How does a small helical protein hold on to a surface that is part greasy and part charged? This site, on a RelE/ParE family toxin from an actinomycete type II toxin-antitoxin system, sets strand-borne valines, an isoleucine and a tryptophan beside a loop rich in acidic residues. A binder has to cover the nonpolar groups while leaving the charged ones with either water or a partner.

Target sequence: MSDAAWPARLSPKALGVLDALPEPVRETLRDVLDIASRDPWSFPAFDRRDPEGEDVRSAAIGHLTAVYWINRAAARLHVIDIVWLG

Starting minibinder, 69 residues: ETAEELFSKLRKATFESSKLKIVGKILRIYLESKDEELKREIKKETKEYVRKEKGYARQVLIMALEEMN

Structure prediction before any mutation:
Amino acid sequence: MSDAAWPARLSPKALGVLDALPEPVRETLRDVLDIASRDPWSFPAFDRRDPEGEDVRSAAIGHLTAVYWINRAAARLHVIDIVWLG
Amino acid sequence: ETAEELFSKLRKATFESSKLKIVGKILRIYLESKDEELKREIKKETKEYVRKEKGYARQVLIMALEEMN
């Protein structure tokens, strides 16, 4: 197993949304971020029209979407938005 | 590519995800540099851009600034 996982940090905006999520939705988000931490480019690009946008991904499961930025310089994922449409 | 050139590109960029890539390049220059004056200038400019930007670019600038501490 690789020990090159990319830890995820949430922006202030994303933290606010996280605090309001129902517990099952928070568990789903945790699972999504665990997958992204092991393989950051496994989810689709946020804006496929941007040829330089490969480091912004959109991970959607059901009504939950997490948008994250892959910070290569710090080897970290930064969750910049969470959208839950109940 | 210099930090000054990257900030100029950030100002001109149209796609949000392109802005985020530019911020990542600026952060790399900061983290890899041994030039303390350049690092202070980059941090100062980054703080100014936090005030100017909105949306995702602003969020990423805030998070990049945290990495500069």

The binder meets the site mainly through helices 2 and 4. Each variant in this ranked series makes one substitution in the template, meaning the best design so far. All structures and binding outcomes here are computer predictions, not measurements.

## Variant 1: S17N

Is the S17N variant predicted to bind more strongly than the template?

Result: No, weaker. In helix 2, the binder's Ser17 hydrogen-bonds to target Asp50 and sits against Gly53 and Val56. With asparagine, no reliable binding arrangement emerges, perhaps because the longer side chain cannot fit so close to the loop.

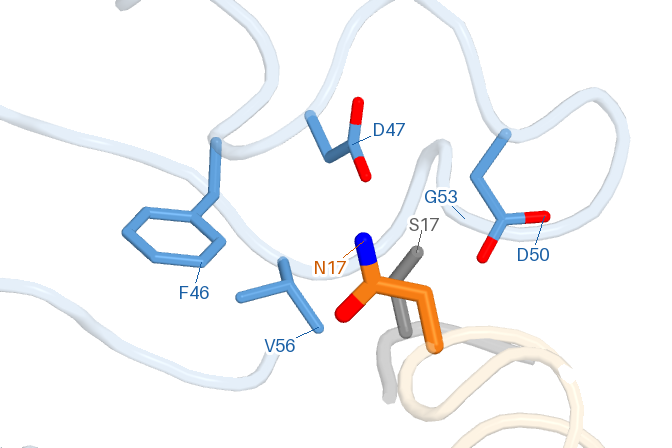
S17N near target Asp50, Gly53 and Val56, with the old side chain gray, the new one orange and target residues blue. Each close-up shows one of several predicted models, with close polar atoms joined by dashes; a bond that most other predictions lack is treated as absent in the text.

## Variant 2: Q59W

Is the design expected to be a worse binder after Q59W?

Result: Yes, it is predicted to bind worse. Gln59, in binder helix 4, hydrogen-bonds to target Ser11 and touches Ile80. The tryptophan variant cannot be placed with confidence; a rigid double ring may be a poor stand-in for a flexible amide.

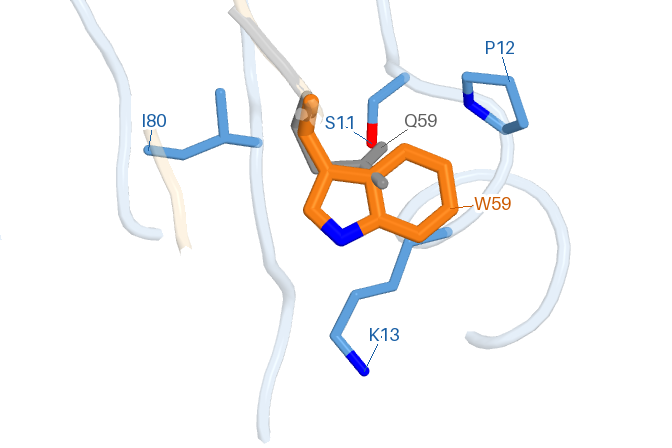
Q59W beside target Ser11, Pro12, Lys13 and Ile80.

## Variant 3: L20Y

Is L20Y predicted to strengthen or weaken binding?

Result: Neither; predicted binding stays about the same. Leu20 in binder helix 2 rests on target Val56 and Trp69, whereas tyrosine keeps only Val56. The binder's Phe15 and Ser17 lose some packing while its Gln59 gains a hydrogen bond to the backbone of target Lys13, changes that may offset each other.

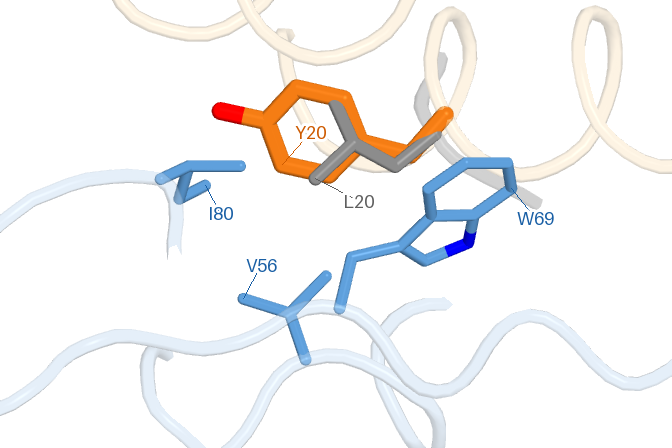
L20Y with target Val56, Trp69 and Ile80.

## Variant 4: K21Y

Does K21Y make a stronger predicted binder than the template?

Result: No, an equivalent one. Lys21 in binder helix 2 lies against target Glu52 and forms a salt bridge with Glu54. Tyrosine keeps the first contact and loses the second, suggesting that this charge pair contributes little.

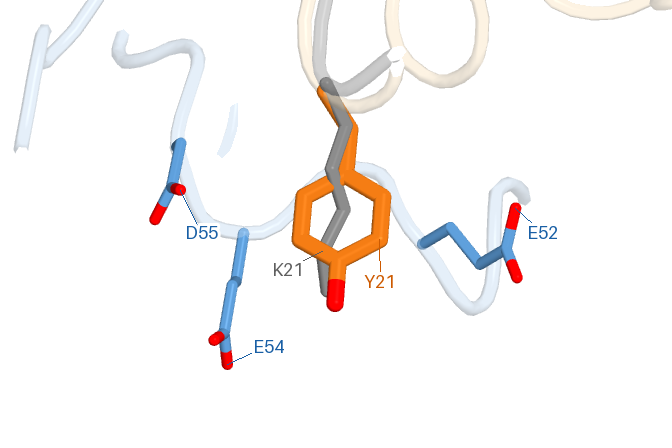
K21Y near target Glu52, Glu54 and Asp55.

## Variant 5: G24Y

Does G24Y leave the design a worse binder in the model?

Result: Yes, modelled binding is worse. Gly24 in binder helix 2 only grazes target Trp69 and Ala73. Tyrosine yields no dependable complex, so there may be too little room here for a ring.

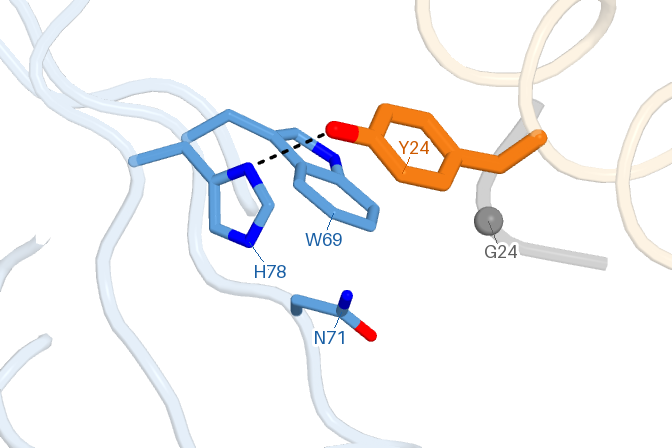
G24Y with target Trp69, Asn71 and His78.

## Variant 6: G24V

Is G24V expected to strengthen or weaken binding?

Result: It is predicted to weaken it. Valine is much smaller than tyrosine, yet it too leaves the binder's placement uncertain. Together, the two variants suggest that helix 2 passes too close to target Trp69 and Ala73 to accept bulk at this position.

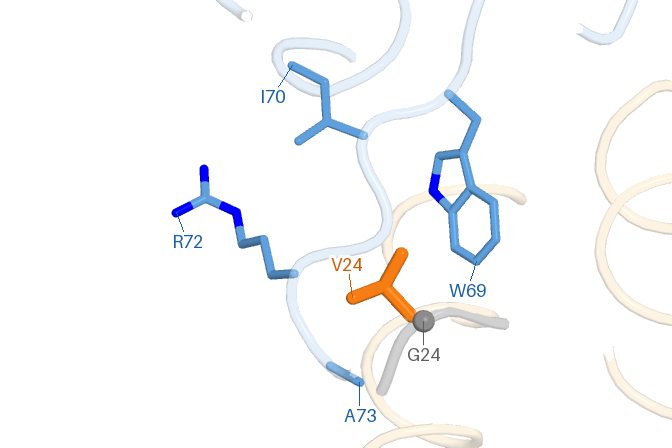
G24V laid onto the template's pose, near target Trp69, Ile70, Arg72 and Ala73.

## Variant 7: V60W

Is the V60W variant computed to be a stronger binder than the template?

Result: No, a weaker one. Val60 in binder helix 4 nestles against target Trp69 and Ile80. Tryptophan is also hydrophobic but gives no trustworthy arrangement, which points to size or shape as the likely problem. The starting design remains the template.

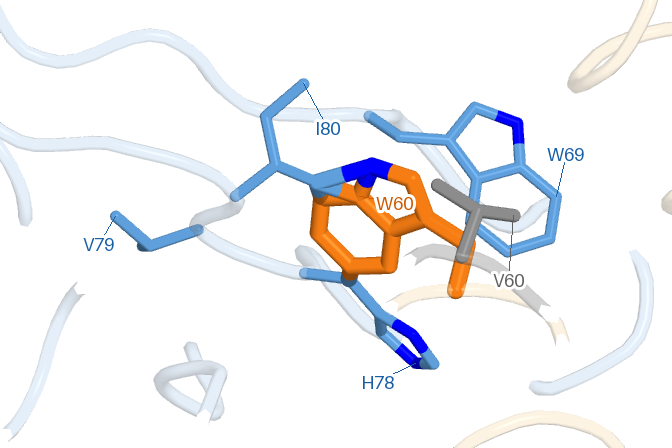
V60W beside target Trp69, His78 and Ile80.

## Variant 8: M63N

Is the design predicted to bind worse after M63N?

Result: No, it is predicted to bind far better. Met63 in binder helix 4 touches target Arg9, Ser11 and His78, while asparagine keeps only Arg9. The binder's Gln59 gains a hydrogen bond to the backbone of target Lys13, and its Ile62 reaches target Pro12, but contacts with target Glu54, Ala73 and Ile80 are lost.

A shorter, polar side chain may suit these polar neighbours, though the contacts alone do not explain so large a gain. M63N is carried forward.

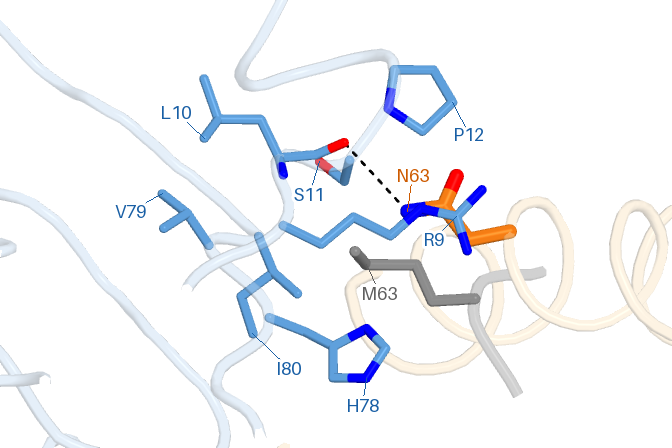
M63N among target Arg9, Ser11, Pro12 and His78.

## Variant 9: Q59F

Does Q59F strengthen or weaken predicted binding?

Result: It is predicted to weaken it greatly. In the new template, Gln59 hydrogen-bonds to target Ser11 and the backbone of Lys13. A phenylalanine side chain can make neither bond, and the model finds no convincing fit. As with tryptophan, an aromatic ring seems ill suited here.

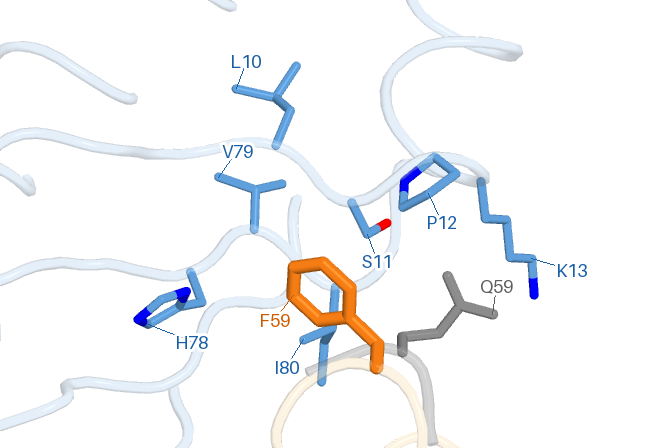
Q59F near target Ser11, Lys13 and Ile80.

## Variant 10: K21D

Is the K21D variant expected to bind more strongly than the template?

Result: No, about equally. The binder's Lys21 leans on target Glu52. Aspartate instead touches target Gly53 and Asp55 and hydrogen-bonds to the backbone of Glu54 and Asp55, while contacts elsewhere reshuffle. Its negative charge sits close to that of Asp55, which may cancel the benefit of the new bonds.

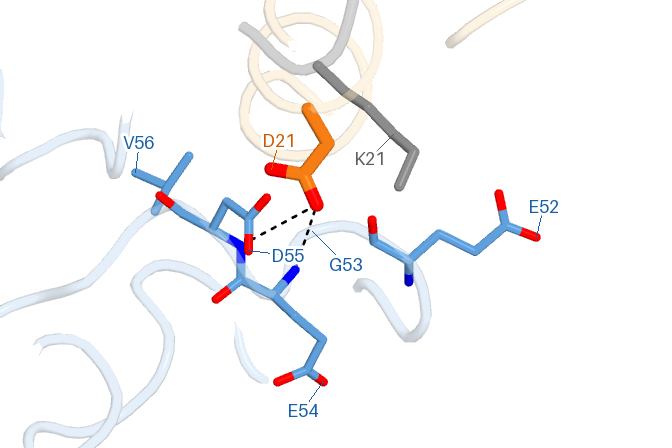
K21D along the target stretch from Glu52 to Val56.

## Variant 11: Y56V

Is the design a worse predicted binder after Y56V?

Result: Yes, far worse. Tyr56 in binder helix 4 contacts target Phe46, Val67, Ile80 and Asp81, and hydrogen-bonds to that aspartate. Tyrosine offers a ring for the nonpolar patch and a hydroxyl for its acidic edge. Valine has neither, which probably explains why the variant has no well-defined bound position.

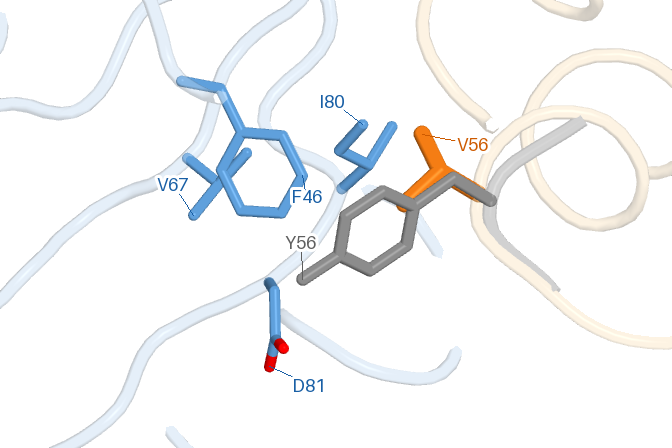
Y56V laid onto the template's pose, with target Phe46, Val67, Ile80 and Asp81.

## Variant 12: L20Q

Is L20Q predicted to tighten or loosen binding?

Result: It is predicted to loosen it sharply. The binder's Leu20 lies on target Val56 and Trp69, and with glutamine the complex becomes uncertain. Since the larger tyrosine is tolerated in the starting design, the likelier cause is a polar amide facing a nonpolar surface, rather than bulk alone.

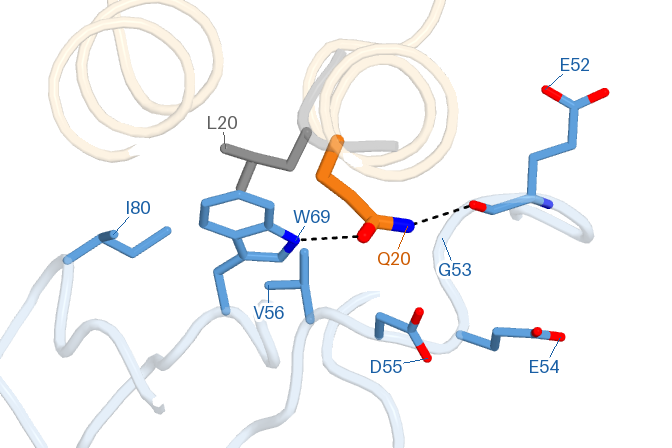
L20Q near target Asp55, Val56, Trp69 and Ile80.

## Variant 13: S18T

Is the S18T variant a stronger binder than the template in the model?

Result: Yes, it is predicted to be stronger. Ser18 in binder helix 2 hydrogen-bonds to target Asp50 through both backbone and side chain. Threonine keeps this arrangement and adds packing against target Glu52, plausibly thanks to its extra methyl group.

Elsewhere, the binder's Lys21 forms a salt bridge with target Glu52, and hydrogen bonds appear to target Trp69 and the Ile80 backbone, while contacts with target Pro12 and Lys13 disappear. S18T joins M63N in the template.

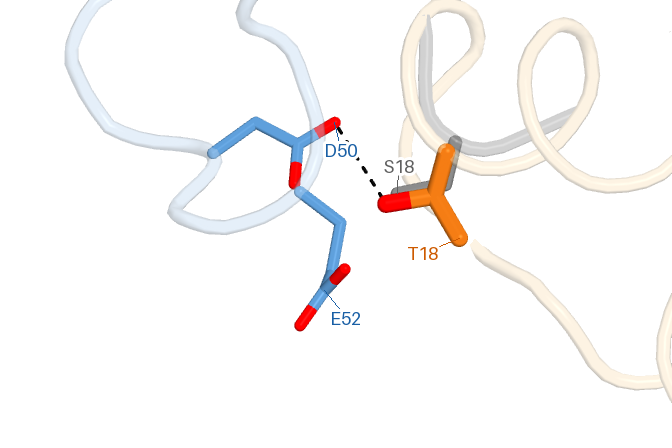
S18T beside target Asp50 and Glu52.

## Variant 14: T18N

Is the design expected to bind worse after T18N?

Result: Yes, predicted binding is far worse. Where the binder's Thr18 holds target Asp50 and touches Glu52, asparagine scarcely meets either, and nearby Phe15 and Ser17 of the binder lose packing too. Polarity alone seems insufficient: the aspartate appears to prefer a hydroxyl held close to the backbone.

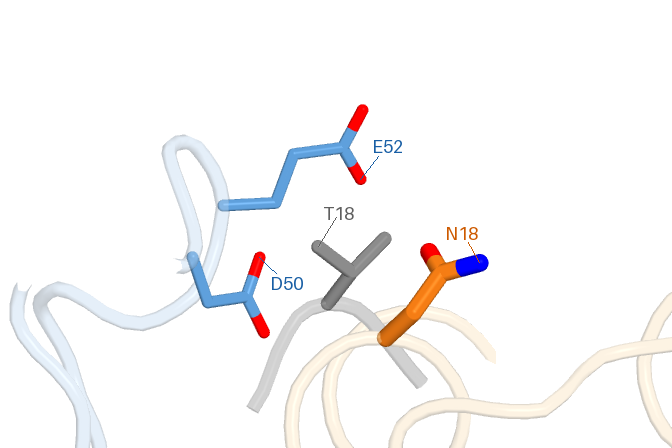
T18N with target Asp50 and Glu52.

## Variant 15: K21R

Does K21R strengthen or weaken computed binding?

Result: Neither; it is predicted to stay about level. Arginine reproduces both the packing and the salt bridge that the binder's Lys21 makes with target Glu52. One long, positive side chain seems to serve as well as the other, and the template keeps lysine.

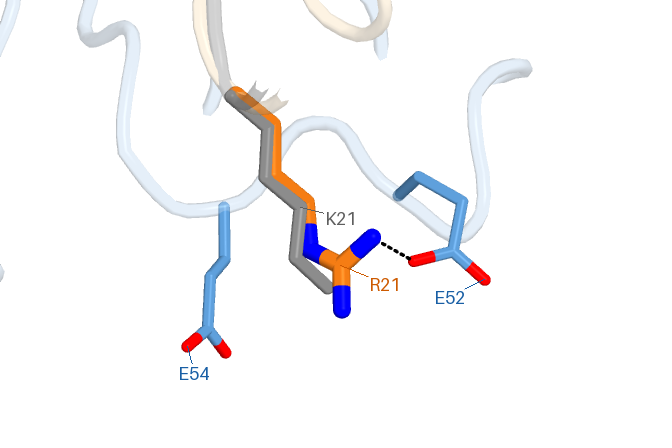
K21R near target Glu52 and Glu54.

## Variant 16: L20A

Is the L20A variant predicted to be a stronger binder than the template?

Result: Yes, far stronger. The binder's Leu20 rests on target Val56 and Trp69, with a backbone hydrogen bond to the latter, whereas alanine hardly reaches either. The binder's Leu27 and Leu31 now meet target Ala73 in place of its Arg28, and its Asn63 meets target Trp69. Its Gln59 loses hydrogen bonds to target Ser11 and Ile80.

A small, helix-friendly side chain may let the binder settle differently without bringing in glutamine's polar amide, though that is an inference. L20A is carried forward.

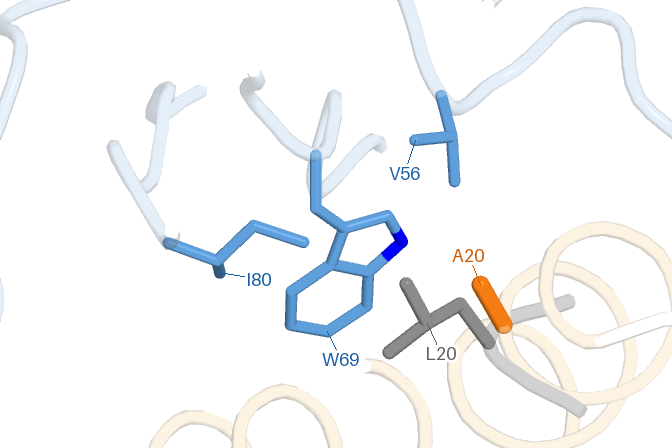
L20A facing target Val56, Trp69 and Ile80.

## Variant 17: E67M

Does E67M make the design a worse predicted binder?

Result: No, predicted binding is about the same. Glu67 in binder helix 4 touches target Ala74 and forms a salt bridge with Arg76. Methionine lies against both, so packing may compensate for the missing charge pair. The template keeps glutamate.

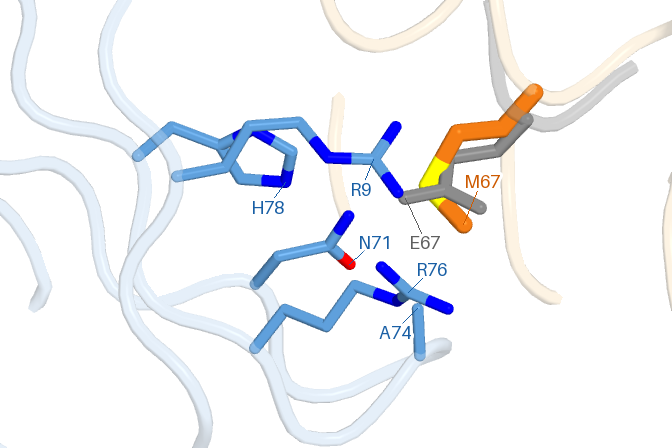
E67M among target Arg9, Ala74, Arg76 and His78.

## Variant 18: F15R

Is F15R expected to strengthen or weaken binding to the target?

Result: Neither; the prediction is essentially unchanged. Phe15, in a binder loop, lies across target Asp47, Arg49 and Asp50. Arginine forms a salt bridge with Asp47 and still touches the other two. The new pairing may only repay the cost of taking charges out of water, and phenylalanine stays.

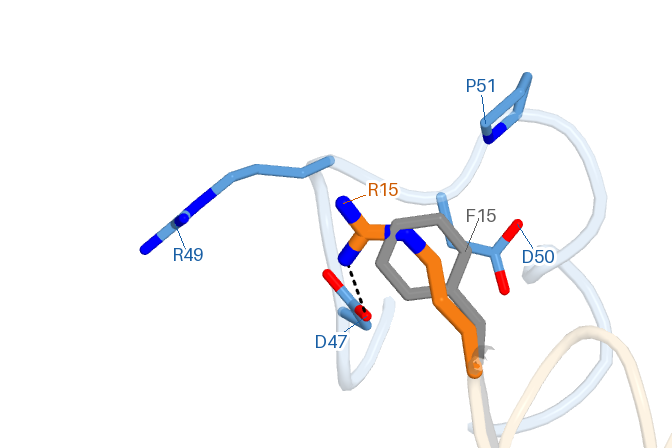
F15R beside target Asp47, Arg49, Asp50 and Pro51.

## Variant 19: F15K

Is the F15K variant modelled as a stronger binder than the template?

Result: No, as an equivalent one. Lysine keeps the contact that the binder's Phe15 makes with target Asp50, but loses those with Asp47 and Arg49. Taken with the arginine variant, this suggests that the exact contacts here matter little. The template is unchanged.

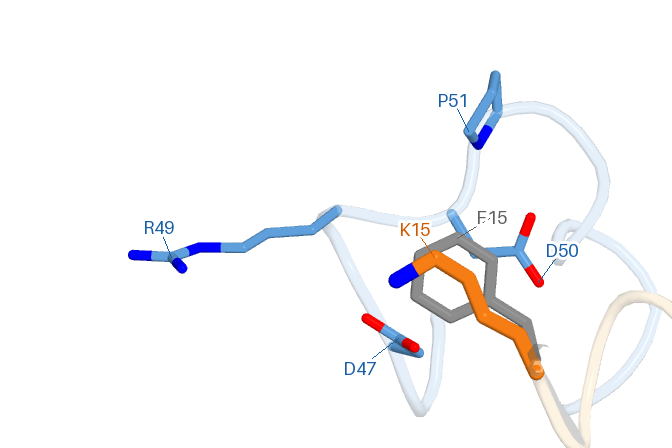
F15K near target Asp47, Arg49, Asp50 and Pro51.

## What the target wants

The best design in the series is S18T+L20A+M63N. It is predicted to bind far better than the start, and its interface is modelled with confidence.

Final sequence: ETAEELFSKLRKATFESTKAKIVGKILRIYLESKDEELKREIKKETKEYVRKEKGYARQVLINALEEMN

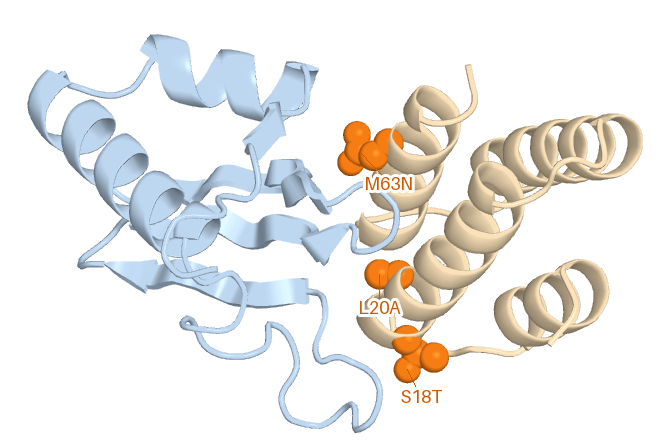
The whole final complex, with the target pale blue, the binder pale orange and the S18T+L20A+M63N side chains as orange spheres.

On binder helix 2, the predictions favor small hydroxyl-bearing residues facing target Asp50: serine at 17 and threonine at 18, with asparagine disfavored at both. Near target Trp69, they favor alanine at binder position 20 and glycine at 24. Glutamine at 20 and added bulk at 24 are best avoided.

On helix 4, they favor tyrosine at 56, spanning the target's nonpolar patch and Asp81, and a compact valine at 60 against target Trp69. Polar amides are preferred at 59 and 63, with glutamine beside target Ser11 and asparagine beside target Trp69 and His78. The aromatic substitutions tried at 59 and 60 all weaken predicted binding.

Binder positions 15, 21 and 67 are more permissive, and gaining or losing a salt bridge there makes little predicted difference. Overall, the predictions favor a binder that keeps its tyrosine anchor and its hydrogen bonds to target Asp50, with small side chains around target Trp69.